Mutating a nanobody against a Patescibacteria peptidase A2 domain-containing protein

The target, a peptidase A2 domain-containing protein from the Patescibacteria group, or possibly one domain of it: MEFPYLQKDGQGFPVIQVTLHARSKEITVQALVDSGASFSVFRPEIAEYLGIQIERGKQVYLTGIGGRILGYMHKVSVTAGEKTFRCKIVFSKEFTVSFNLLGRDNFFMPFVVSFFEREKKTVLAAYEKL

The starting binder, a nanobody (VHH): EVQLVESGGGLVQPGGSLRLSCAASGFTISEGWMSWVRQAPGKGLEWIGRIWLSGSTYYNPSLQSLVTISRDNSKNTLYLQMNSLRAEDTATYYCARPDLVEPFKDYWGQGTTVTVSS

Computed backbone of the complex, before any changes:
Amino acid sequence: MEFPYLQKDGQGFPVIQVTLHARSKEITVQALVDSGASFSVFRPEIAEYLGIQIERGKQVYLTGIGGRILGYMHKVSVTAGEKTFRCKIVFSKEFTVSFNLLGRDNFFMPFVVSFFEREKKTVLAAYEKL
Amino acid sequence: EVQLVESGGGLVQPGGSLRLSCAASGFTISEGWMSWVRQAPGKGLEWIGRIWLSGSTYYNPSLQSLVTISRDNSKNTLYLQMNSLRAEDTATYYCARPDLVEPFKDYWGQGTTVTVSS
């Protein structure tokens, strides 16, 4: 599945669409694919919309520019491309950036993730057949 | 089109109180998330707090005793009440609304400046 880069201020960013499913609700959002990030981190308003109680997840600390923030890890059903799987998503009420992040653990596990910088696209290829 | 306009800034004495307003248009304020953020001169952005769809509020722990966020749905307006102001609270104050579907598409006002005189 191919995803064009998001163009902003003359730069392309490897942003893809993912759908998060929780009980009877779902939301499709855009997220930055970041091979430098260990965990996926999503904006806390998404948790409120889905009815996820943030503090009921496993407590984790996220390190970044400007220090350490407190987050809570949840297992959430996520659809990316044509694949749906249980994905580890951290929500933090201290997370204030204007985008969601997809990190290596465990979002990358079902896919070969390719960045085509010259063509400005991200490709997710599922491990389905050899 | 979504627009946010802050007002109520100005000069205030140390220990004083101030209420800032954020008038919203192009959306219904009770149907979205809103936040307050500030930027002191020469500093980065510092978030103050947010109001959830439910109306519940969440504050930066370092500021929670000094600030209160509220909204008036009939006026489509968000408020920031600040108390016990100090010189370090001198900043430009912005209200913001996230766009959860599209990244980097958060809506910001132009800001209102608060100066706490020494």
């Amino acid at each position: 599945m191919e995803f064009p880069y998001l163009q902003k201020d003359g730069q392309g960013f490897p942003v893809i669409q993912v759908t998060l499913h929780a009980r009877s609700k779902e939301i499709t959002v855009q997220a930055l694919v970041d091979s430098g990030a260990s965990f996926s981190v999503f904006r806390p308003e998404i948790a409120e919309y889905l009815g996820i109680q943030i503090e009921r997840g496993k407590q984790v600390y996220l390190t970044g520019i400007g220090g350490r923030i407190l987050g809570y890890m949840h297992k959430v059903s996520v659809t990316a491309g044509e694949k749906t799987f249980r994905c580890k998503i951290v929500f933090s009420k201290e997370f204030t950036v204007s985008f969601n992040l997809l990190g290596r653990d465990n979002f990358f596990m079902p896919f070969v993730v390719s960045f085509f910088e010259r063509e400005k696209k991200t490709v997710l290829a599922a491990y389905e057949k050899l | 089109e979504v627009q946010l306009v802050e007002s109520g800034g100005g000069l205030v004495q140390p220990g004083g109180s101030l209420r800032l307003s954020c008038a919203a248009s192009g959306f219904t304020i009770s149907e979205g998330w809103m936040s307050w953020v500030r930027q002191a001169p020469g500093k980065g952005l510092e978030w103050i707090g947010r109001i959830w769809l439910s109306g519940s509020t969440y504050y930066n722990p370092s500021l929670q005793s000094l600030v209160t966020i509220s909204r008036d749905n009939s006026k489509n307006t968000l408020y920031l009440q600040m108390n016990s102001l100090r010189a370090e609270d001198t900043a430009t104050y912005y209200c913001a609304r996230p766009d959860l579907v599209e990244p980097f598409k958060d809506y910001w006002g132009q800001g209102t400046t608060v100066t706490v005189s020494s």

The site spans a target helix bearing P44, E45, I46, E48 and Y49, strand residues including L6, F13, V15 and Q30, and loop residues R43 and K93 to F99. The nanobody's CDR1 meets the helix, CDR2 bridges the helix and the K93 loop, and CDR3 reaches from the helix to the strands. Numbering is sequential along each chain and follows no antibody scheme.

All structures and effects on binding here are computed, so they are plausible guesses rather than measurements. Each mutant is made from, and compared with, the best design so far, called the template.

1. Relative to the template, R50Y weakens the predicted interaction. In CDR2, R50 forms a salt bridge with target E45 and hydrogen bonds to the target backbone at K93 and F95. Tyrosine lacks the charge, which probably accounts for the loss, but the mutant cannot be placed reliably and its contacts are unknown.

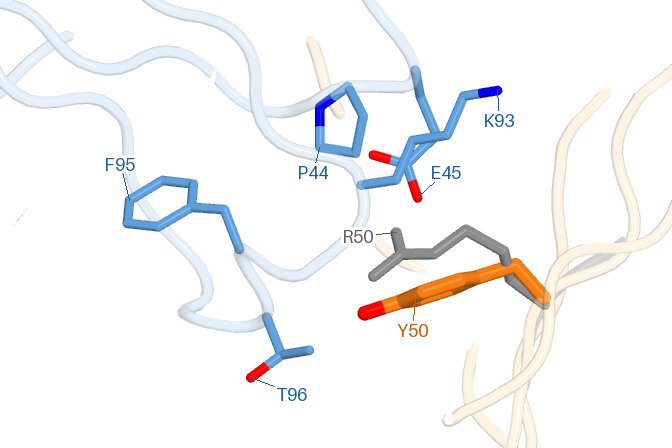
R50Y laid onto the earlier pose near target E45, K93 and F95, with the old side chain gray, the new one orange and target residues blue. Each close-up shows one of several predicted models, with close polar atoms joined by dashes; the text counts only contacts that most of the models share.

2. Introduced into CDR3, P103V is a predicted improvement and gives the new template. Valine keeps proline's contacts with target V15, Q30 and F99 but leaves L6. Its backbone now hydrogen bonds to target Q30, and binder E102 settles against that residue too. Removing the proline ring frees a backbone NH and may let the loop fit better.

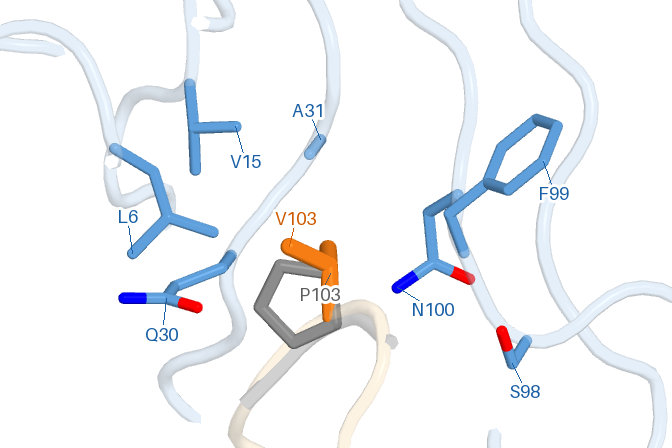
P103V among target L6, V15, Q30 and F99.

3. E102R has essentially no effect on modelled binding, so the template stays. Glutamate in this CDR3 position rests against target Q30, whereas arginine only grazes Q30 and S98. Tolerance of a charge reversal suggests that the charge here matters little.

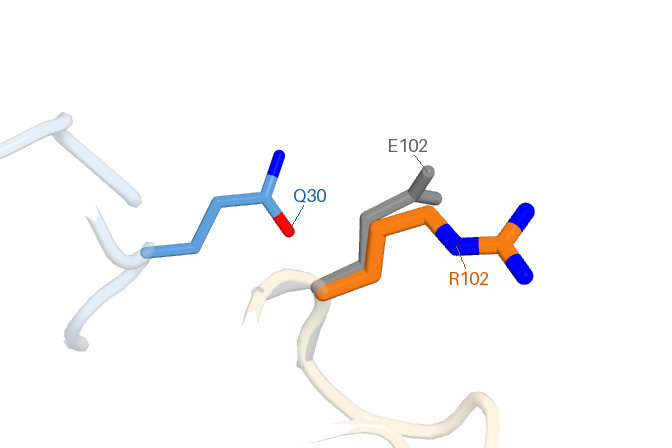
E102R beside target Q30.

4. The prediction places E102D far below the template. The shorter aspartate hardly reaches target Q30, and target S98 loses both its backbone hydrogen bond with binder F104 and its packing with binder D106. Since arginine also loosens the Q30 contact without penalty, the disturbance further along CDR3 is the likelier cause.

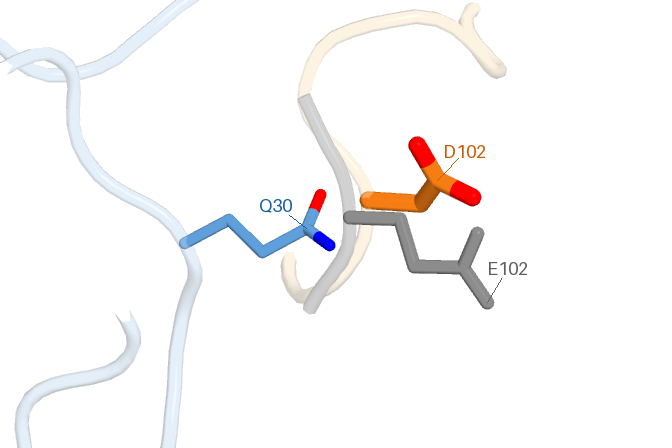
E102D beside target Q30.

5. Compared with the template, W52F makes the predicted interaction much stronger and is carried forward. In CDR2, phenylalanine covers the same target residues as tryptophan: P44, E45, E48 and K93. Around it, binder R50 and L53 gain packing on target P44 and E48 respectively, and binder Y58 gains a hydrogen bond to target E94. The smaller ring may let its neighbours draw closer.

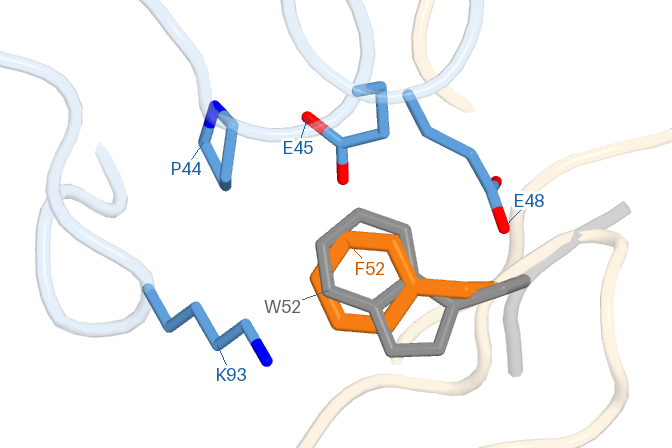
W52F with target P44, E45, E48 and K93.

6. In this binder, Y58F is a neutral change for predicted binding and is not kept. The CDR2 ring still lies against target K93 and E94, but without the hydroxyl its hydrogen bond to E94 disappears. The ring's packing therefore seems more valuable than that bond.

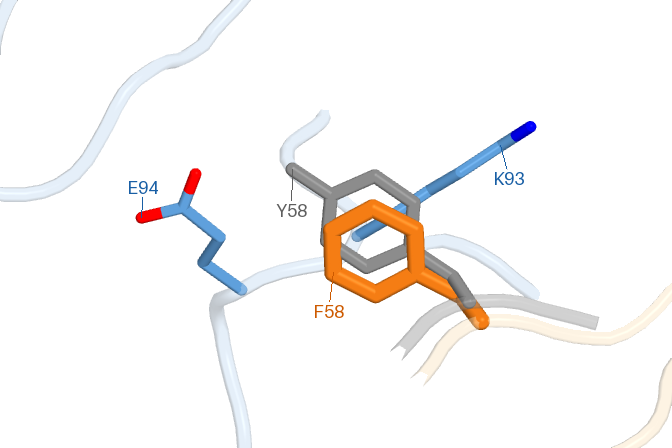
Y58F next to target K93 and E94.

7. When introduced into CDR3, L100M impairs modelled binding. Leucine sits against target E45 and I46, and methionine keeps these while also reaching I27 and Y49. The contacts do not explain the decline, though a more flexible side chain may cost more to hold in place.

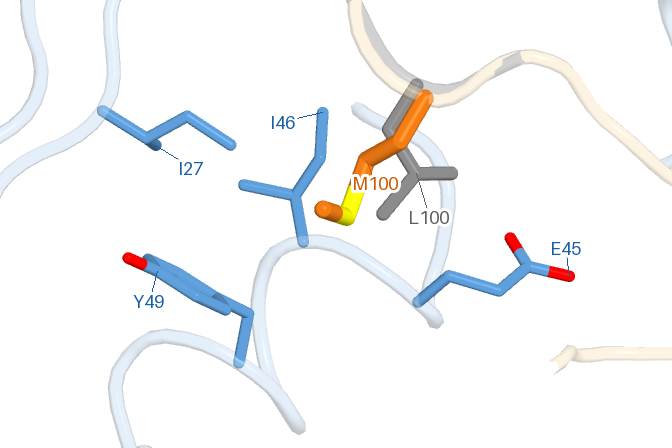
L100M with target I27, E45, I46 and Y49.

8. Y58E ranks far below the template in the prediction. Glutamate makes a salt bridge with target K93 but gives up tyrosine's contacts with target E94. Binder F52 also comes away from target P44 and K93, and binder R50 loses its hydrogen bond to the backbone of target F95. A new charge pair apparently cannot replace a ring that helps seat CDR2.

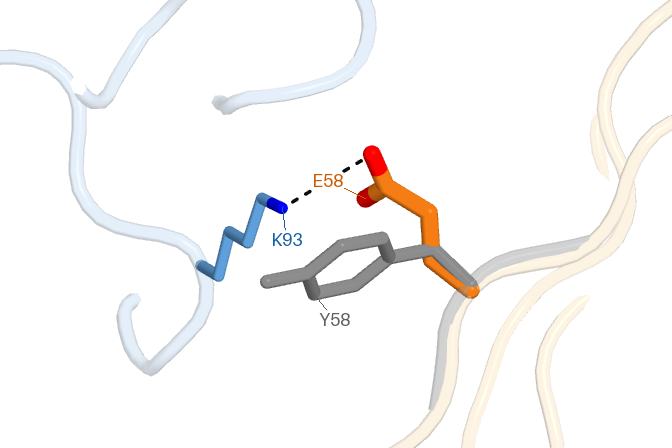
Y58E near target K93, with the old binder laid onto the new pose.

9. Relative to the template, which now carries F52, E102R makes the computed interaction neither stronger nor weaker. Glutamate's packing on target Q30 again gives way to glancing contact with Q30 and S98. The template retains E102.

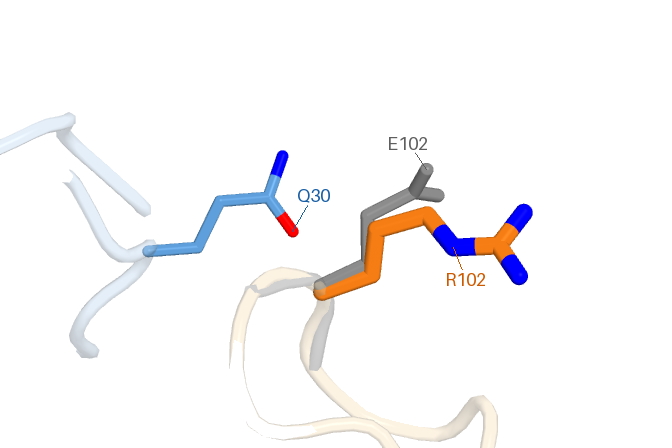
E102R shown with target Q30.

10. Introduced into CDR3, D99F is a large setback for predicted binding. Both side chains merely brush target R43, so the local contacts offer no explanation. Binder L53 does lose its packing on target E48, hinting that aspartate supports the loop shape or that the bulky ring shifts it.

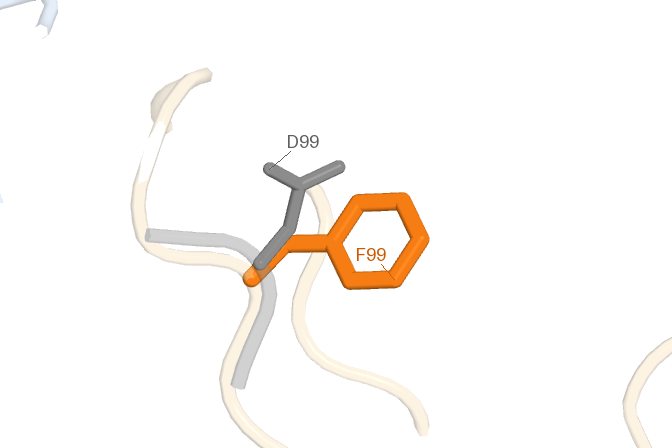
D99F, with no target residue close enough to be drawn.

11. E102Q leaves expected binding about the same and is not adopted. Glutamine makes only light contact with target Q30 and S98, where glutamate packs on Q30. Acidic, basic and neutral side chains all serve here, so aspartate's problem may be its short length or its backbone preferences.

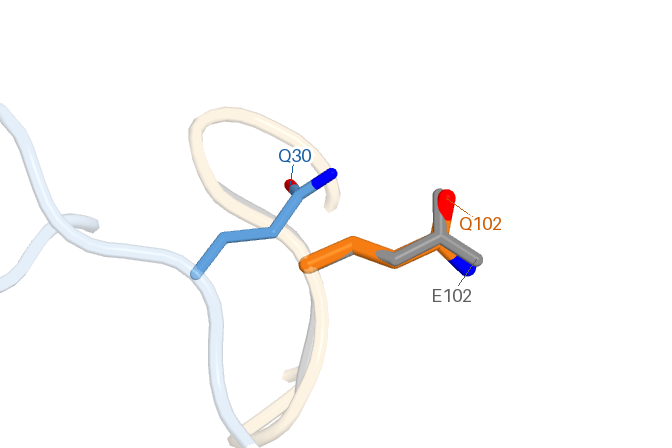
E102Q beside target Q30.

12. Modelling puts L100K far below the template. Lysine leaves target E45 and I46 for I27 and forms no salt bridge with the acidic helix. Binder W33 loses contact with target Y49, and binder P98 shifts from target E45 to R43. A charged, flexible chain probably suits this patch poorly compared with branched, nonpolar leucine.

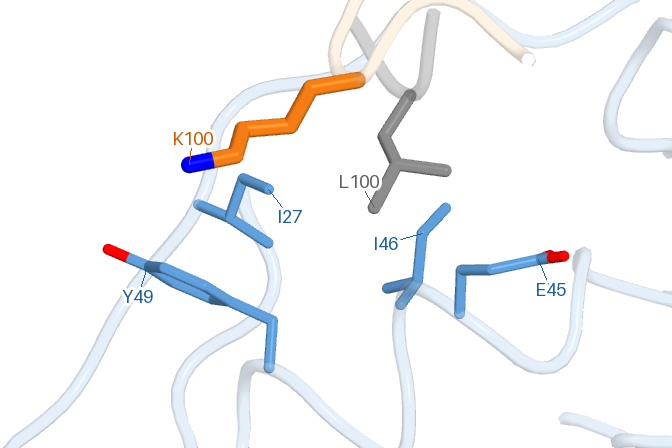
L100K with target I27, E45, I46 and Y49.

13. Against the template, F52M makes the predicted interaction much weaker. Methionine holds target P44, E45 and E48 but loses K93, and binder Y58 no longer packs against or hydrogen bonds to target E94. Together with W52F, this suggests that a flat ring of modest size best spans the helix and loop.

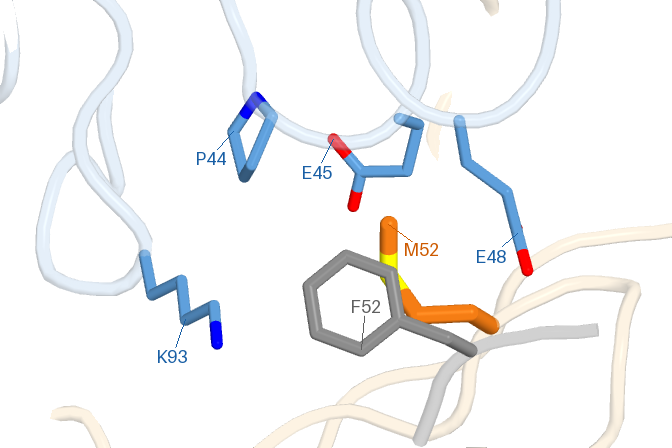
F52M with target P44, E45, E48 and K93.

14. In CDR3, D106T is a setback for computed binding. Threonine gives up the salt bridge with target R43 and most of the contact with S98, while binder P98 parts from target E45. Binder D99 gains a backbone hydrogen bond to target R43, and binder L100 reaches target I27 and Y49, but these apparently do not make up for the lost charge pair.

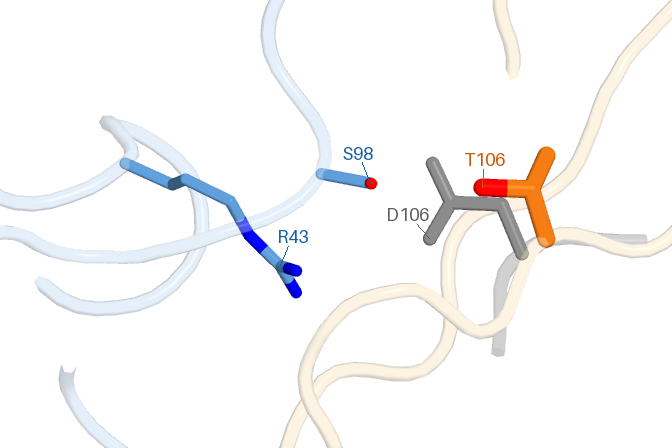
D106T near target R43 and S98.

15. When introduced into CDR3, P98I improves predicted binding and joins the template. Proline touches target E45, while isoleucine lies against both E45 and R43. Binder L100 gains contact with target I27, although binder D106 loses its packing on target S98. The larger side chain plausibly fills space along the nonpolar stems of the charged target residues.

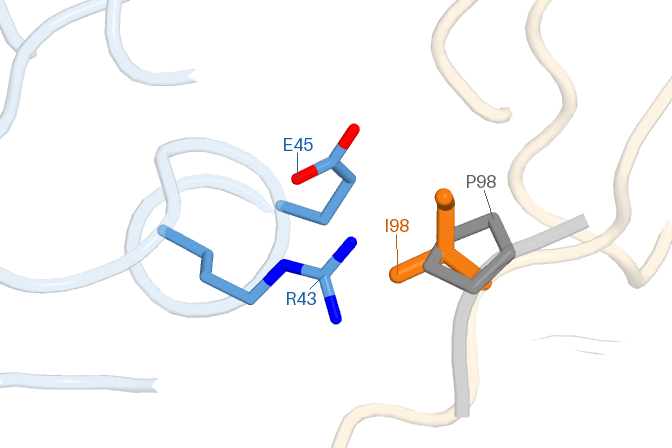
P98I with target R43 and E45.

16. V101I comes out level with the template in the prediction, so valine stays. Both CDR3 residues hydrogen bond to target Q30, backbone to backbone, and isoleucine adds contact with target I27. This position seems to contribute mainly through its main chain.

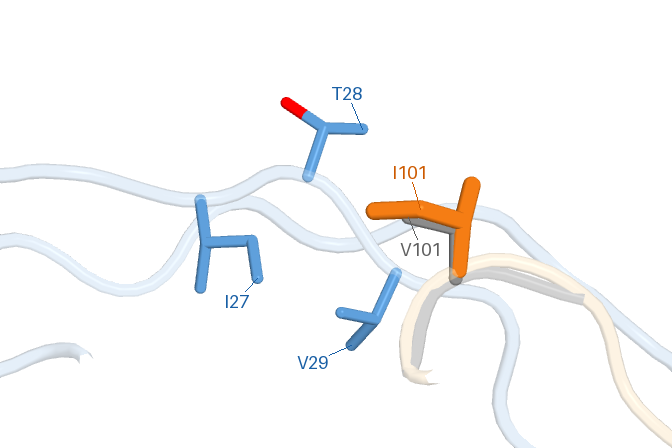
V101I alongside target I27, T28 and V29.

17. Relative to the template containing I98, D106T weakens the modelled interaction. The salt bridge with target R43 is replaced by a faint contact with S98, and binder I98 loses its packing on target E45. A similar result in both backgrounds supports a role for the charge pair.

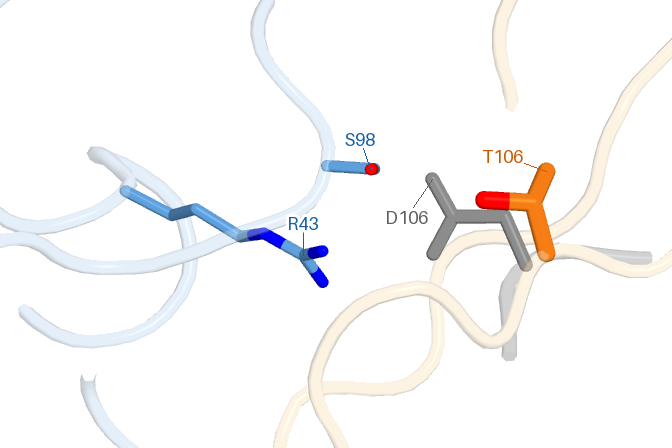
D106T shown with target R43 and S98.

The best design combines W52F, P98I and P103V. It is predicted to bind far better than the starting nanobody, and its interface is modelled with confidence.

Its sequence: EVQLVESGGGLVQPGGSLRLSCAASGFTISEGWMSWVRQAPGKGLEWIGRIFLSGSTYYNPSLQSLVTISRDNSKNTLYLQMNSLRAEDTATYYCARIDLVEVFKDYWGQGTTVTVSS

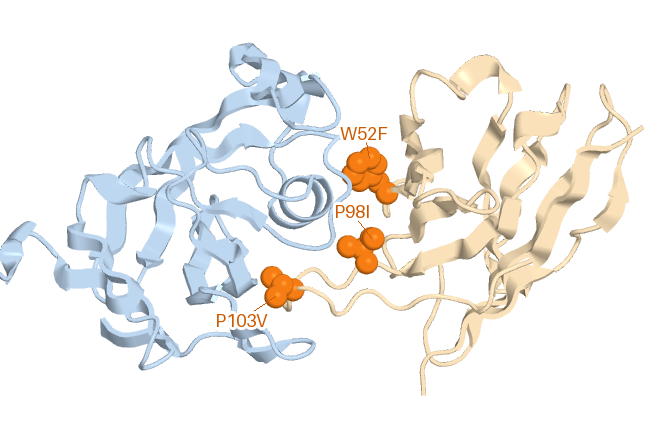
The whole final complex, with the target pale blue, the binder pale orange and the side chains that differ from the start as orange spheres.

On this target, the predictions favor a binder that pairs R50 with target E45 and D106 with target R43. They favor phenylalanine at binder position 52, spanning the target helix and K93, and an aromatic ring at 58, with or without its hydroxyl. In CDR3 they prefer branched, nonpolar side chains: I98 and L100 by the target helix, and V103 against target V15, Q30 and F99. Binder W33, W47, L53, S54 and F104 also line the interface, but their alternatives are untested.

There is some freedom at binder position 101, which accepts valine or isoleucine, and at 102, which accepts glutamate, glutamine or arginine. The predictions disfavor removing either salt bridge, or giving the binder methionine at 52 or 100, glutamate at 58, phenylalanine at 99, lysine at 100 or aspartate at 102. The largest predicted losses all come with contacts lost elsewhere in the interface, so a side chain is best judged by how its neighbours sit as well as by what it touches.